Redesigning a minibinder against a Planktothrix toxin

The target was a type II toxin-antitoxin system RelE/ParE family toxin from Planktothrix.

Target sequence: MRKINYYKTASGNDPVKKFIDSLSPKQQDKIFYVFGIIEDDEVVSGKFLKPLINNLWEIKVGNNGFRFIYFLEPNNLMILTNGFAKKTGETPLPEIKLAKKRRQDYLNRKELK

Starting binder: SRFSLYQEMSREEKRQYIRMLRRELRALRRRLAAAGGSGSEEEEEFVEEFAEDSAELEQARAA

Here is the predicted structure of the unmutated complex.
């Protein structure tokens, strides 16, 4: 079973939580519904999950809605690094760069423990 | 926050919440269809995307 978890900065901030908290209740319900499908179903179509590069993936919420970048850890653990509103057809390069940076930060701090 | 409450739910609580959302959205879709699509464009797109997501899930479970 998949599990969605959220990247936190060294100071304990949760960027994805902050992004989702800024949205309307209707937008939040759509996100929660899609996350629920991803966590509960054994087979999840490419409608919801898209590979990006180098163990980075994207959750798609709505056609013109929201996107969340994540990477995979063992045991089907998904670590979400950033969320954003979709403005164009392609994932913005700054969001990909930010996800790579946060993935490295996560992995570095995980090893020091 | 609503997101924090969602995160603290058990897996079964999340399943119940998702089932409730599906029921509410199906009811809204029926009301919009009966009214000839007179809801806002955002509401109609939102409801149709939920309907597409639900249908894809049902098809995958049936396979």
């Amino acid at each position: 079973m998949r599990k969605i978890n959220y990247y936190k900065t060294a100071s304990g901030n949760d960027p994805v939580k902050k992004f989702i908290d800024s949205l309307s209740p209707k937008q939040q319900d759509k996100i929660f519904y899609v996350f629920g499908i991803i966590e509960d179903d054994e087979v999840v179509s490419g409608k919801f999950l898209k590979p990006l590069i180098n163990n980075l993936w994207e959750i798609k919420v709505g056609n013109n809605g929201f996107r969340f970048i994540y990477f995979l850890e063992p045991n089907n653990l998904m670590i979400l690094t950033n969320g954003f509103a979709k403005k164009t057809g392609e994932t913005p390069l700054p969001e990909i760069k930010l996800a790579k940076k946060r993935r490295q930060d996560y992995l570095n701090r995980k090893e020091l423990k | 926050s609503r997101f924090s409450l969602y995160q603290e739910m058990s897996r079964e609580e999340k399943r119940q919440y998702i089932r409730m959302l599906r029921r509410e959205l199906r009811a809204l879709r029926r009301r919009l269809a009966a009214a000839g699509g007179s809801g806002s464009e955002e509401e109609e797109e939102f409801v149709e995307e939920f309907a597409e997501d639900s249908a894809e899930l049902e098809q995958a479970r049936a396979a």

All structures and binding effects were computed with a model, and none was measured.

1. Glu49→Asp/Ser54→Met was predicted to improve binding greatly and became the parent. In the binder's third helix, the shorter Asp49 kept glutamate's contacts with target Gly62 and the Asn63 backbone while adding a salt bridge to target Lys30. Met54 traded serine's hydrogen bond to target Tyr33 for packing against it. Either replacement could explain the gain.

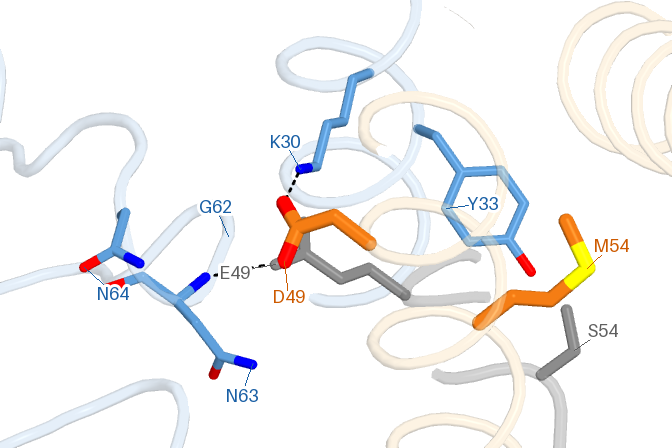
Glu49→Asp/Ser54→Met near target Lys30, Tyr33, Gly62 and Asn63, with old side chains gray, new ones orange and target residues blue. The close-ups each come from a single predicted structure, whose polar contacts are dashed; the text follows the consensus of the predictions, so the two can differ.

2. Phe3→Leu/Phe50→Leu was far inferior to the parent by the score. Leu3, in the first helix, still lay against target Tyr6, Lys17, Ile20 and Phe32, and Leu50 still met target Lys30 and Tyr33. Those unchanged partners did not explain the drop, though leucine offers less surface than an aromatic ring.

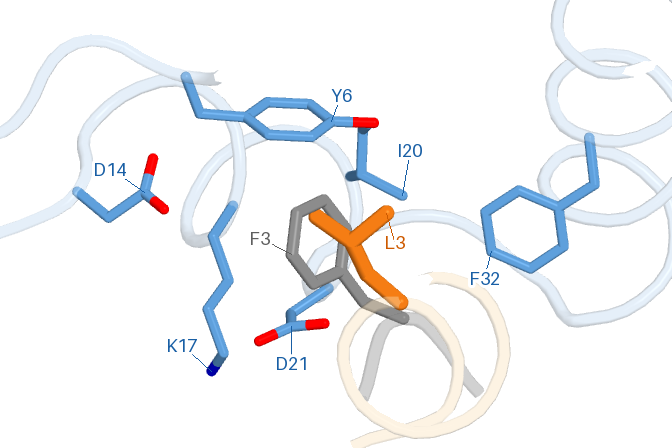
Phe3→Leu among target Tyr6, Lys17, Ile20 and Phe32.

3. Phe50→Tyr/Glu52→Leu/Asp53→Met/Arg61→Leu was predicted to be strongly deleterious, and the model could not place the candidate reliably. In the parent, Phe50 had rested on target Lys30 and Tyr33, Asp53 had hydrogen-bonded to the target's Gly62 backbone, and Arg61 had paired with target Asp41. Glu52 had no lasting partner. Removing polar anchors from the third helix may have been costly.

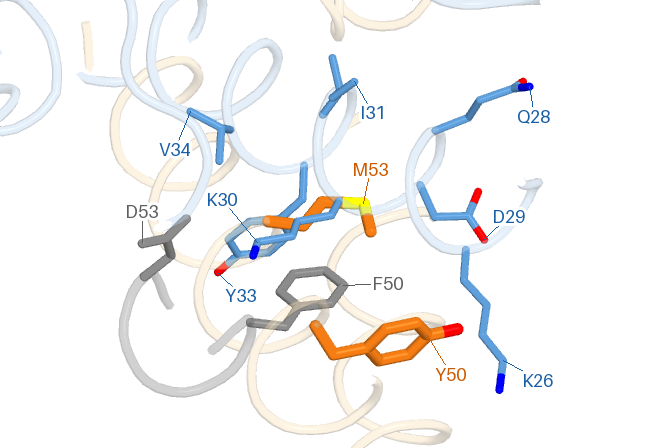
Asp53→Met/Phe50→Tyr laid onto the parent's pose, near target Lys30, Tyr33 and Val34.

4. Phe3→Leu/Phe46→Tyr was expected to help, and both replacements were carried forward. Leu3 again kept phenylalanine's partners. Tyr46 no longer packed against target Lys30, but stayed on target Lys26 and added a hydrogen bond to its backbone, a plausible benefit of the hydroxyl. With leucine tolerated at position 3 here, Phe50→Leu became the likelier problem in candidate 2.

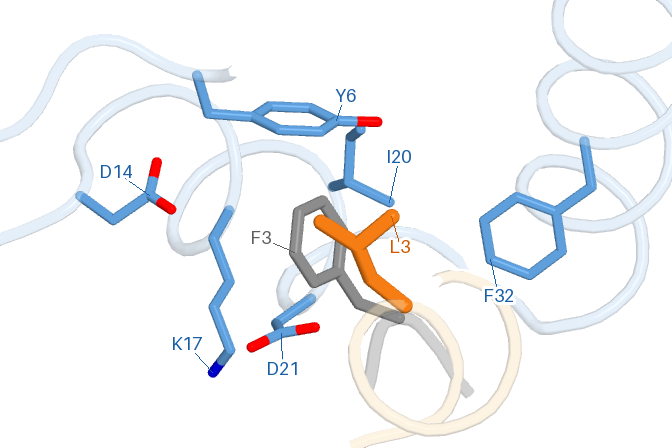
Phe3→Leu beside target Tyr6, Lys17, Ile20 and Phe32.

5. Gln7→Arg/Gly39→Ser/Asp49→Glu/Glu56→Gln was predicted to impair binding severely, leaving no trustworthy complex. Gln7 had touched target Tyr6, while Gly39 sat in a loop without a stable contact. Asp49 and Glu56 had formed salt bridges with target Lys30 and Lys60, respectively. Lengthening one acid and neutralizing the other may have disturbed both pairings.

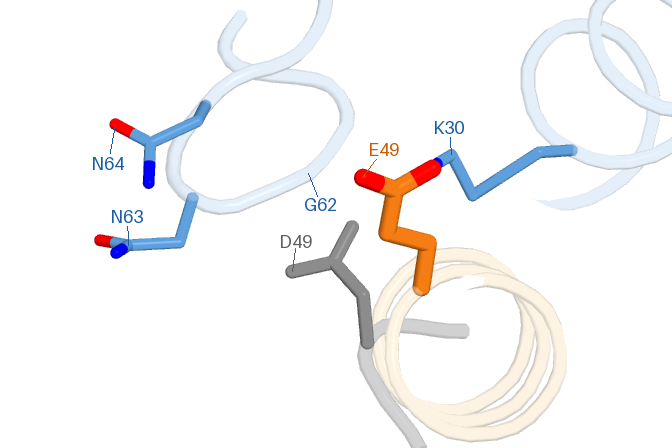
Asp49→Glu on the parent's pose, with target Lys30, Gly62 and Asn63.

6. Arg2→Ile/Tyr6→Trp/Phe50→Gln/Asp53→Met scored far below the parent, and its placement was uncertain. Binder Arg2 had paired with target Asp29 and hydrogen-bonded to target Gln28 and the Pro25 backbone, which isoleucine's side chain cannot do. Binder Tyr6 had packed against target Phe32, and Phe50 and Asp53 had supported the third helix. No single replacement could be blamed.

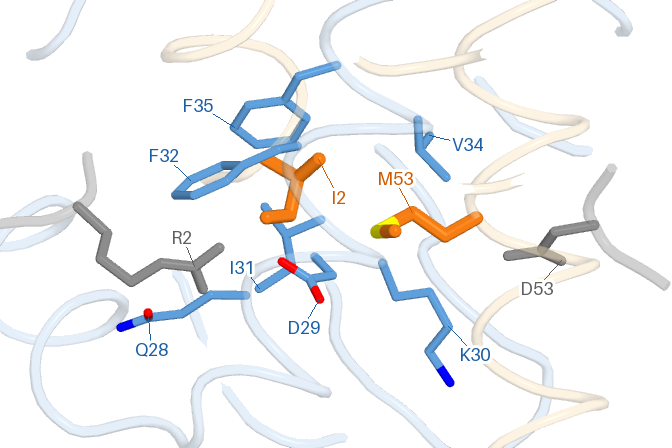
Arg2→Ile/Asp53→Met superimposed on the parent's pose, near target Gln28, Asp29, Lys30 and Phe32.

7. Arg2→Met/Asp49→Asn was expected to hurt badly and gave no dependable binding geometry. Both replacements roughly preserved shape but removed charge, suggesting that the salt bridge to target Asp29, the one to target Lys30, or both mattered.

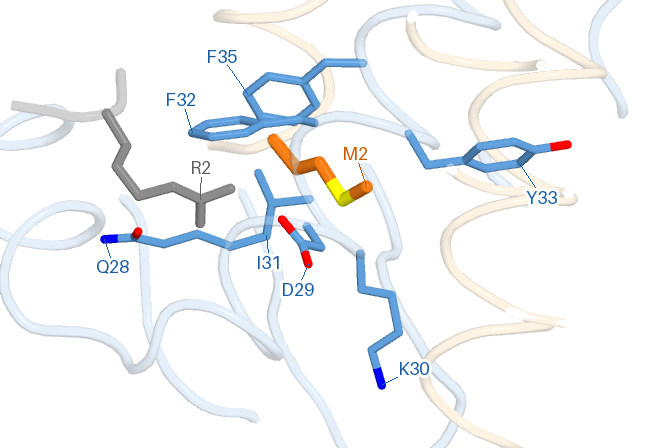
Arg2→Met laid onto the parent's pose, beside target Gln28, Asp29 and Phe32.

8. Ser4→Asp/Tyr6→Phe/Leu25→Ile/Ser38→Gln was predicted to be beneficial and became the new parent. Ser4 had only grazed target Lys17, whereas Asp4 formed a salt bridge with it. Phe6 gave up a hydrogen bond to the target's Gly36 backbone but packed against target Phe35 as well as Phe32. Positions 25 and 38 made no persistent target contact before or after, so the first-helix replacements seemed the likelier contributors.

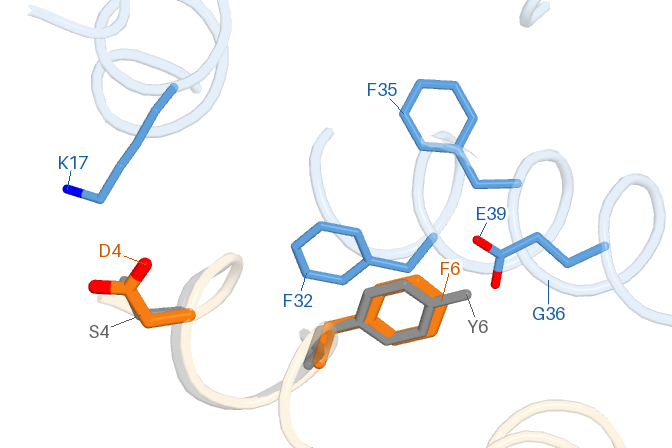
Tyr6→Phe/Ser4→Asp with target Lys17, Phe32, Phe35 and Gly36.

9. For Arg22→His/Glu43→Leu, the model predicted much poorer binding and found no convincing arrangement. Arg22, in the second helix, had hydrogen-bonded to target Tyr33, which the shorter histidine might not reach. Glu43 had only brushed target Lys26, though its negative charge may still have suited that neighborhood.

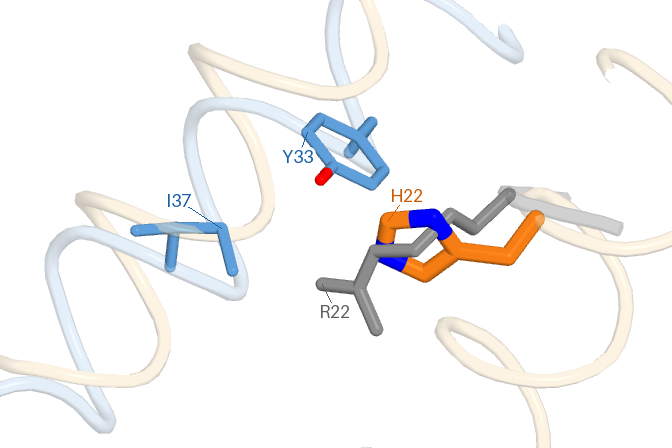
Arg22→His on the parent's pose, near target Tyr33 and Ile37.

10. Glu56→Asp/Arg61→Glu was inferior by the score. Glu56 had paired with target Lys47 and packed on target Phe48, but aspartate, apparently too short, only skimmed Ser45 and Lys47. Reversing the charge at position 61 removed the salt bridge to target Asp41, with no contact in its place.

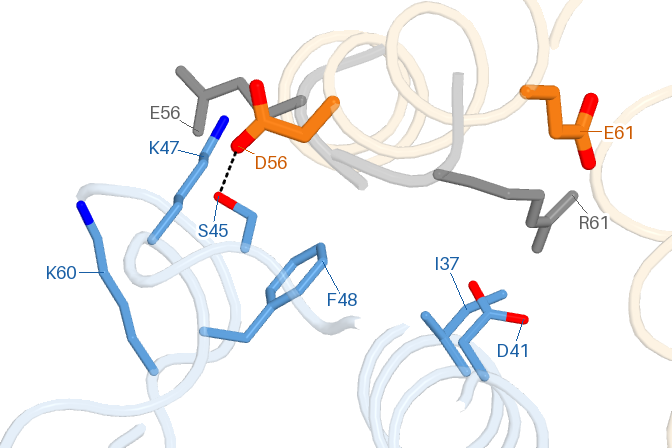
Glu56→Asp/Arg61→Glu near target Asp41, Ser45, Lys47 and Phe48.

11. Tyr46→Thr/Arg61→Glu was predicted to impair binding sharply. The small threonine scarcely reached target Lys26, losing tyrosine's packing and backbone hydrogen bond, and Glu61 again had no partner. Nearby, binder Asp49 lost its contacts with target Gly62 and Asn63, hinting that the large ring had helped seat the third helix.

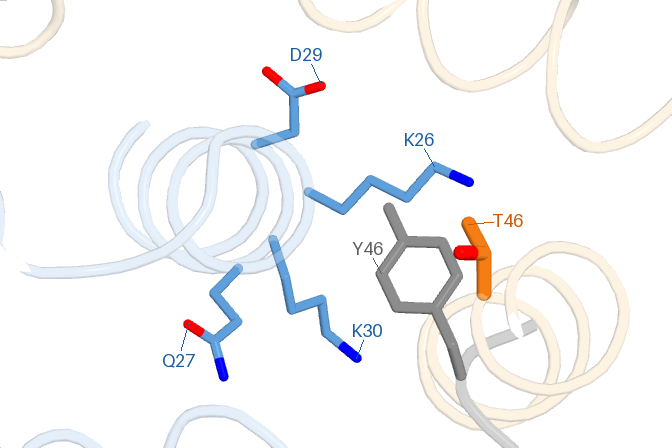
Tyr46→Thr beside target Lys26, Gln27 and Lys30.

12. Gln7→Met/Glu56→Lys was expected to hurt. Met7 touched target Tyr6 just as glutamine had. Lys56 kept the packing on target Phe48 but lost the salt bridge to target Lys47. A positive charge near the target's Lys47 and Lys60 was the more evident liability.

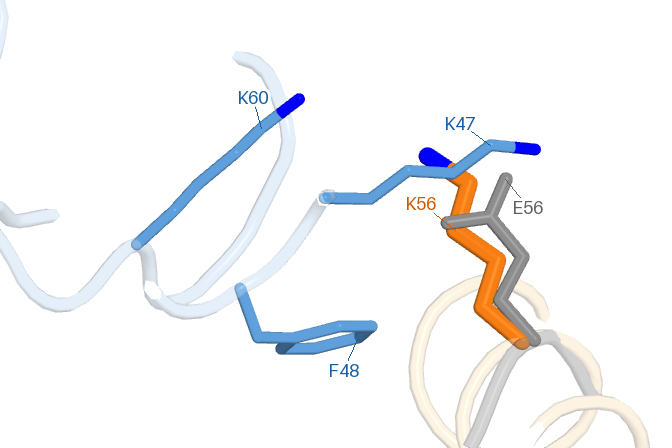
Glu56→Lys among target Lys47, Phe48 and Lys60.

13. Lys14→Gln/Ile18→Asn was predicted to be deleterious. Gln14 removed a like-charge encounter with target Lys3 but also gave up the salt bridge to target Glu39. Ile18 had covered target Tyr33, Gly36 and Ile37, whereas polar Asn18 reached only Tyr33. Either loss could have loosened the second helix.

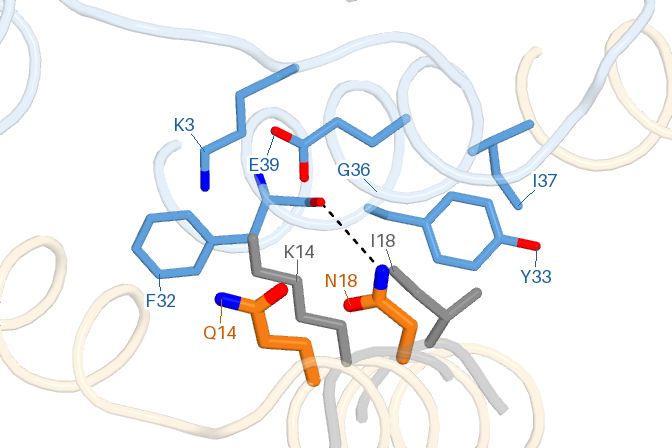
Ile18→Asn/Lys14→Gln with target Lys3, Tyr33, Gly36, Ile37 and Glu39.

14. Lys14→Glu/Glu56→Gln proved far inferior by the score, with no reliably modelled complex. Glu14 put an acid where lysine had paired with target Glu39, and neutral Gln56 could not form a salt bridge to target Lys47. Repulsion and lost attraction may both have contributed.

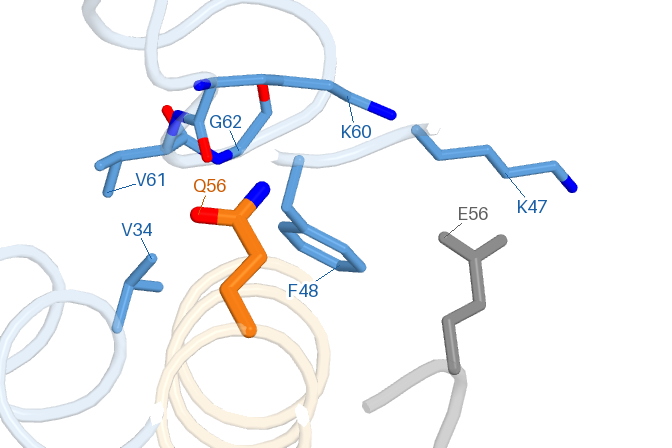
Glu56→Gln superimposed on the parent's pose, near target Lys47, Phe48 and Lys60.

15. Ile18→Leu/Leu57→Gln was predicted to be neutral, so the parent was kept. Leu18 preserved isoleucine's contacts. Gln57 lost leucine's packing on target Tyr33, retained target Ile37 and Phe48, and gained hydrogen bonds to target Asp41 and the Val43 and Ser45 backbones. Those bonds may only have offset the lost packing and the cost of burying a polar group.

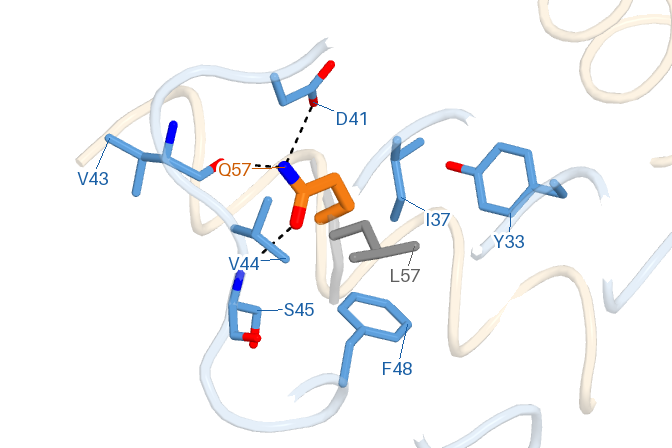
Leu57→Gln among target Tyr33, Ile37, Asp41, Val43, Ser45 and Phe48.

16. Arg11→Thr/Tyr17→Phe/Gly36→Ser/Glu56→Leu was expected to hurt greatly, and the model could not confidently position it. Arg11 had touched target Met1 and paired with target Asp40, Tyr17 had hydrogen-bonded to target Asp29, and Glu56 had paired with target Lys47. The binder's Gly36, in a loop, had no regular partner. The combined loss of polar contacts was a plausible cause.

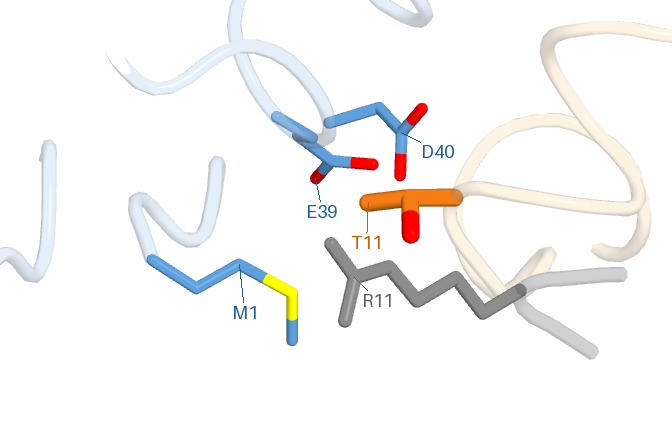
Arg11→Thr on the parent's pose, beside target Met1, Glu39 and Asp40.

Candidate 8 was the best overall. It combined the replacements from candidates 1, 4 and 8, and was predicted to bind far better than the starting design, with a confidently modelled interface.

Final binder: SRLDLFQEMSREEKRQYIRMLRREIRALRRRLAAAGGQGSEEEEEYVEDFAEDMAELEQARAA

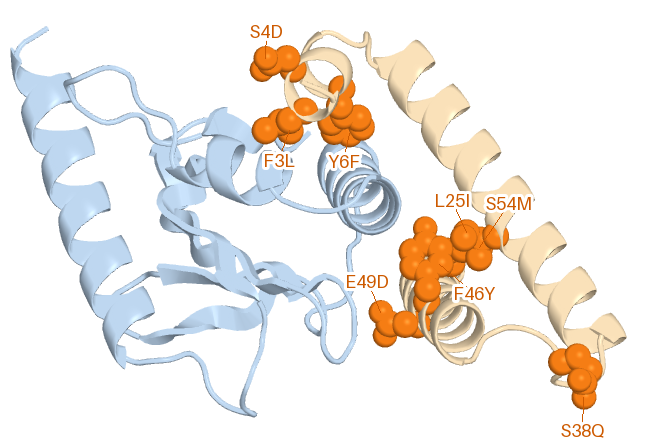
The final complex, with the target pale blue, the binder pale orange and side chains that differ from the start as orange spheres.

The predictions favored hydrophobic cover over the target helix bearing Phe32, Tyr33, Phe35 and Ile37, supplied by binder Leu3, Phe6, Ile18, Phe50, Met54 and Leu57. They also favored binder Tyr46 against target Lys26, and keeping Tyr17 and Arg22 as hydrogen-bond donors to target Asp29 and Tyr33.

Around that core, the preferred designs matched charges. Binder Arg2, Lys14 and Arg61 faced target Asp29, Glu39 and Asp41, respectively, and Arg11 and the untested Arg15 faced target Asp40. Binder Asp4, Asp49 and Glu56 met target Lys17, Lys30 and Lys47, while Asp53 reached the target's Gly62 backbone. Length appeared to matter too, with the shorter acid favored at 49 and the longer at 56.

The predictions argued against neutralizing or reversing these charges, replacing Phe50, shrinking Tyr46 or making position 18 polar, although Leu18 with Gln57 was tolerated. Because every candidate carried several replacements, these preferences remain inferences for any single position.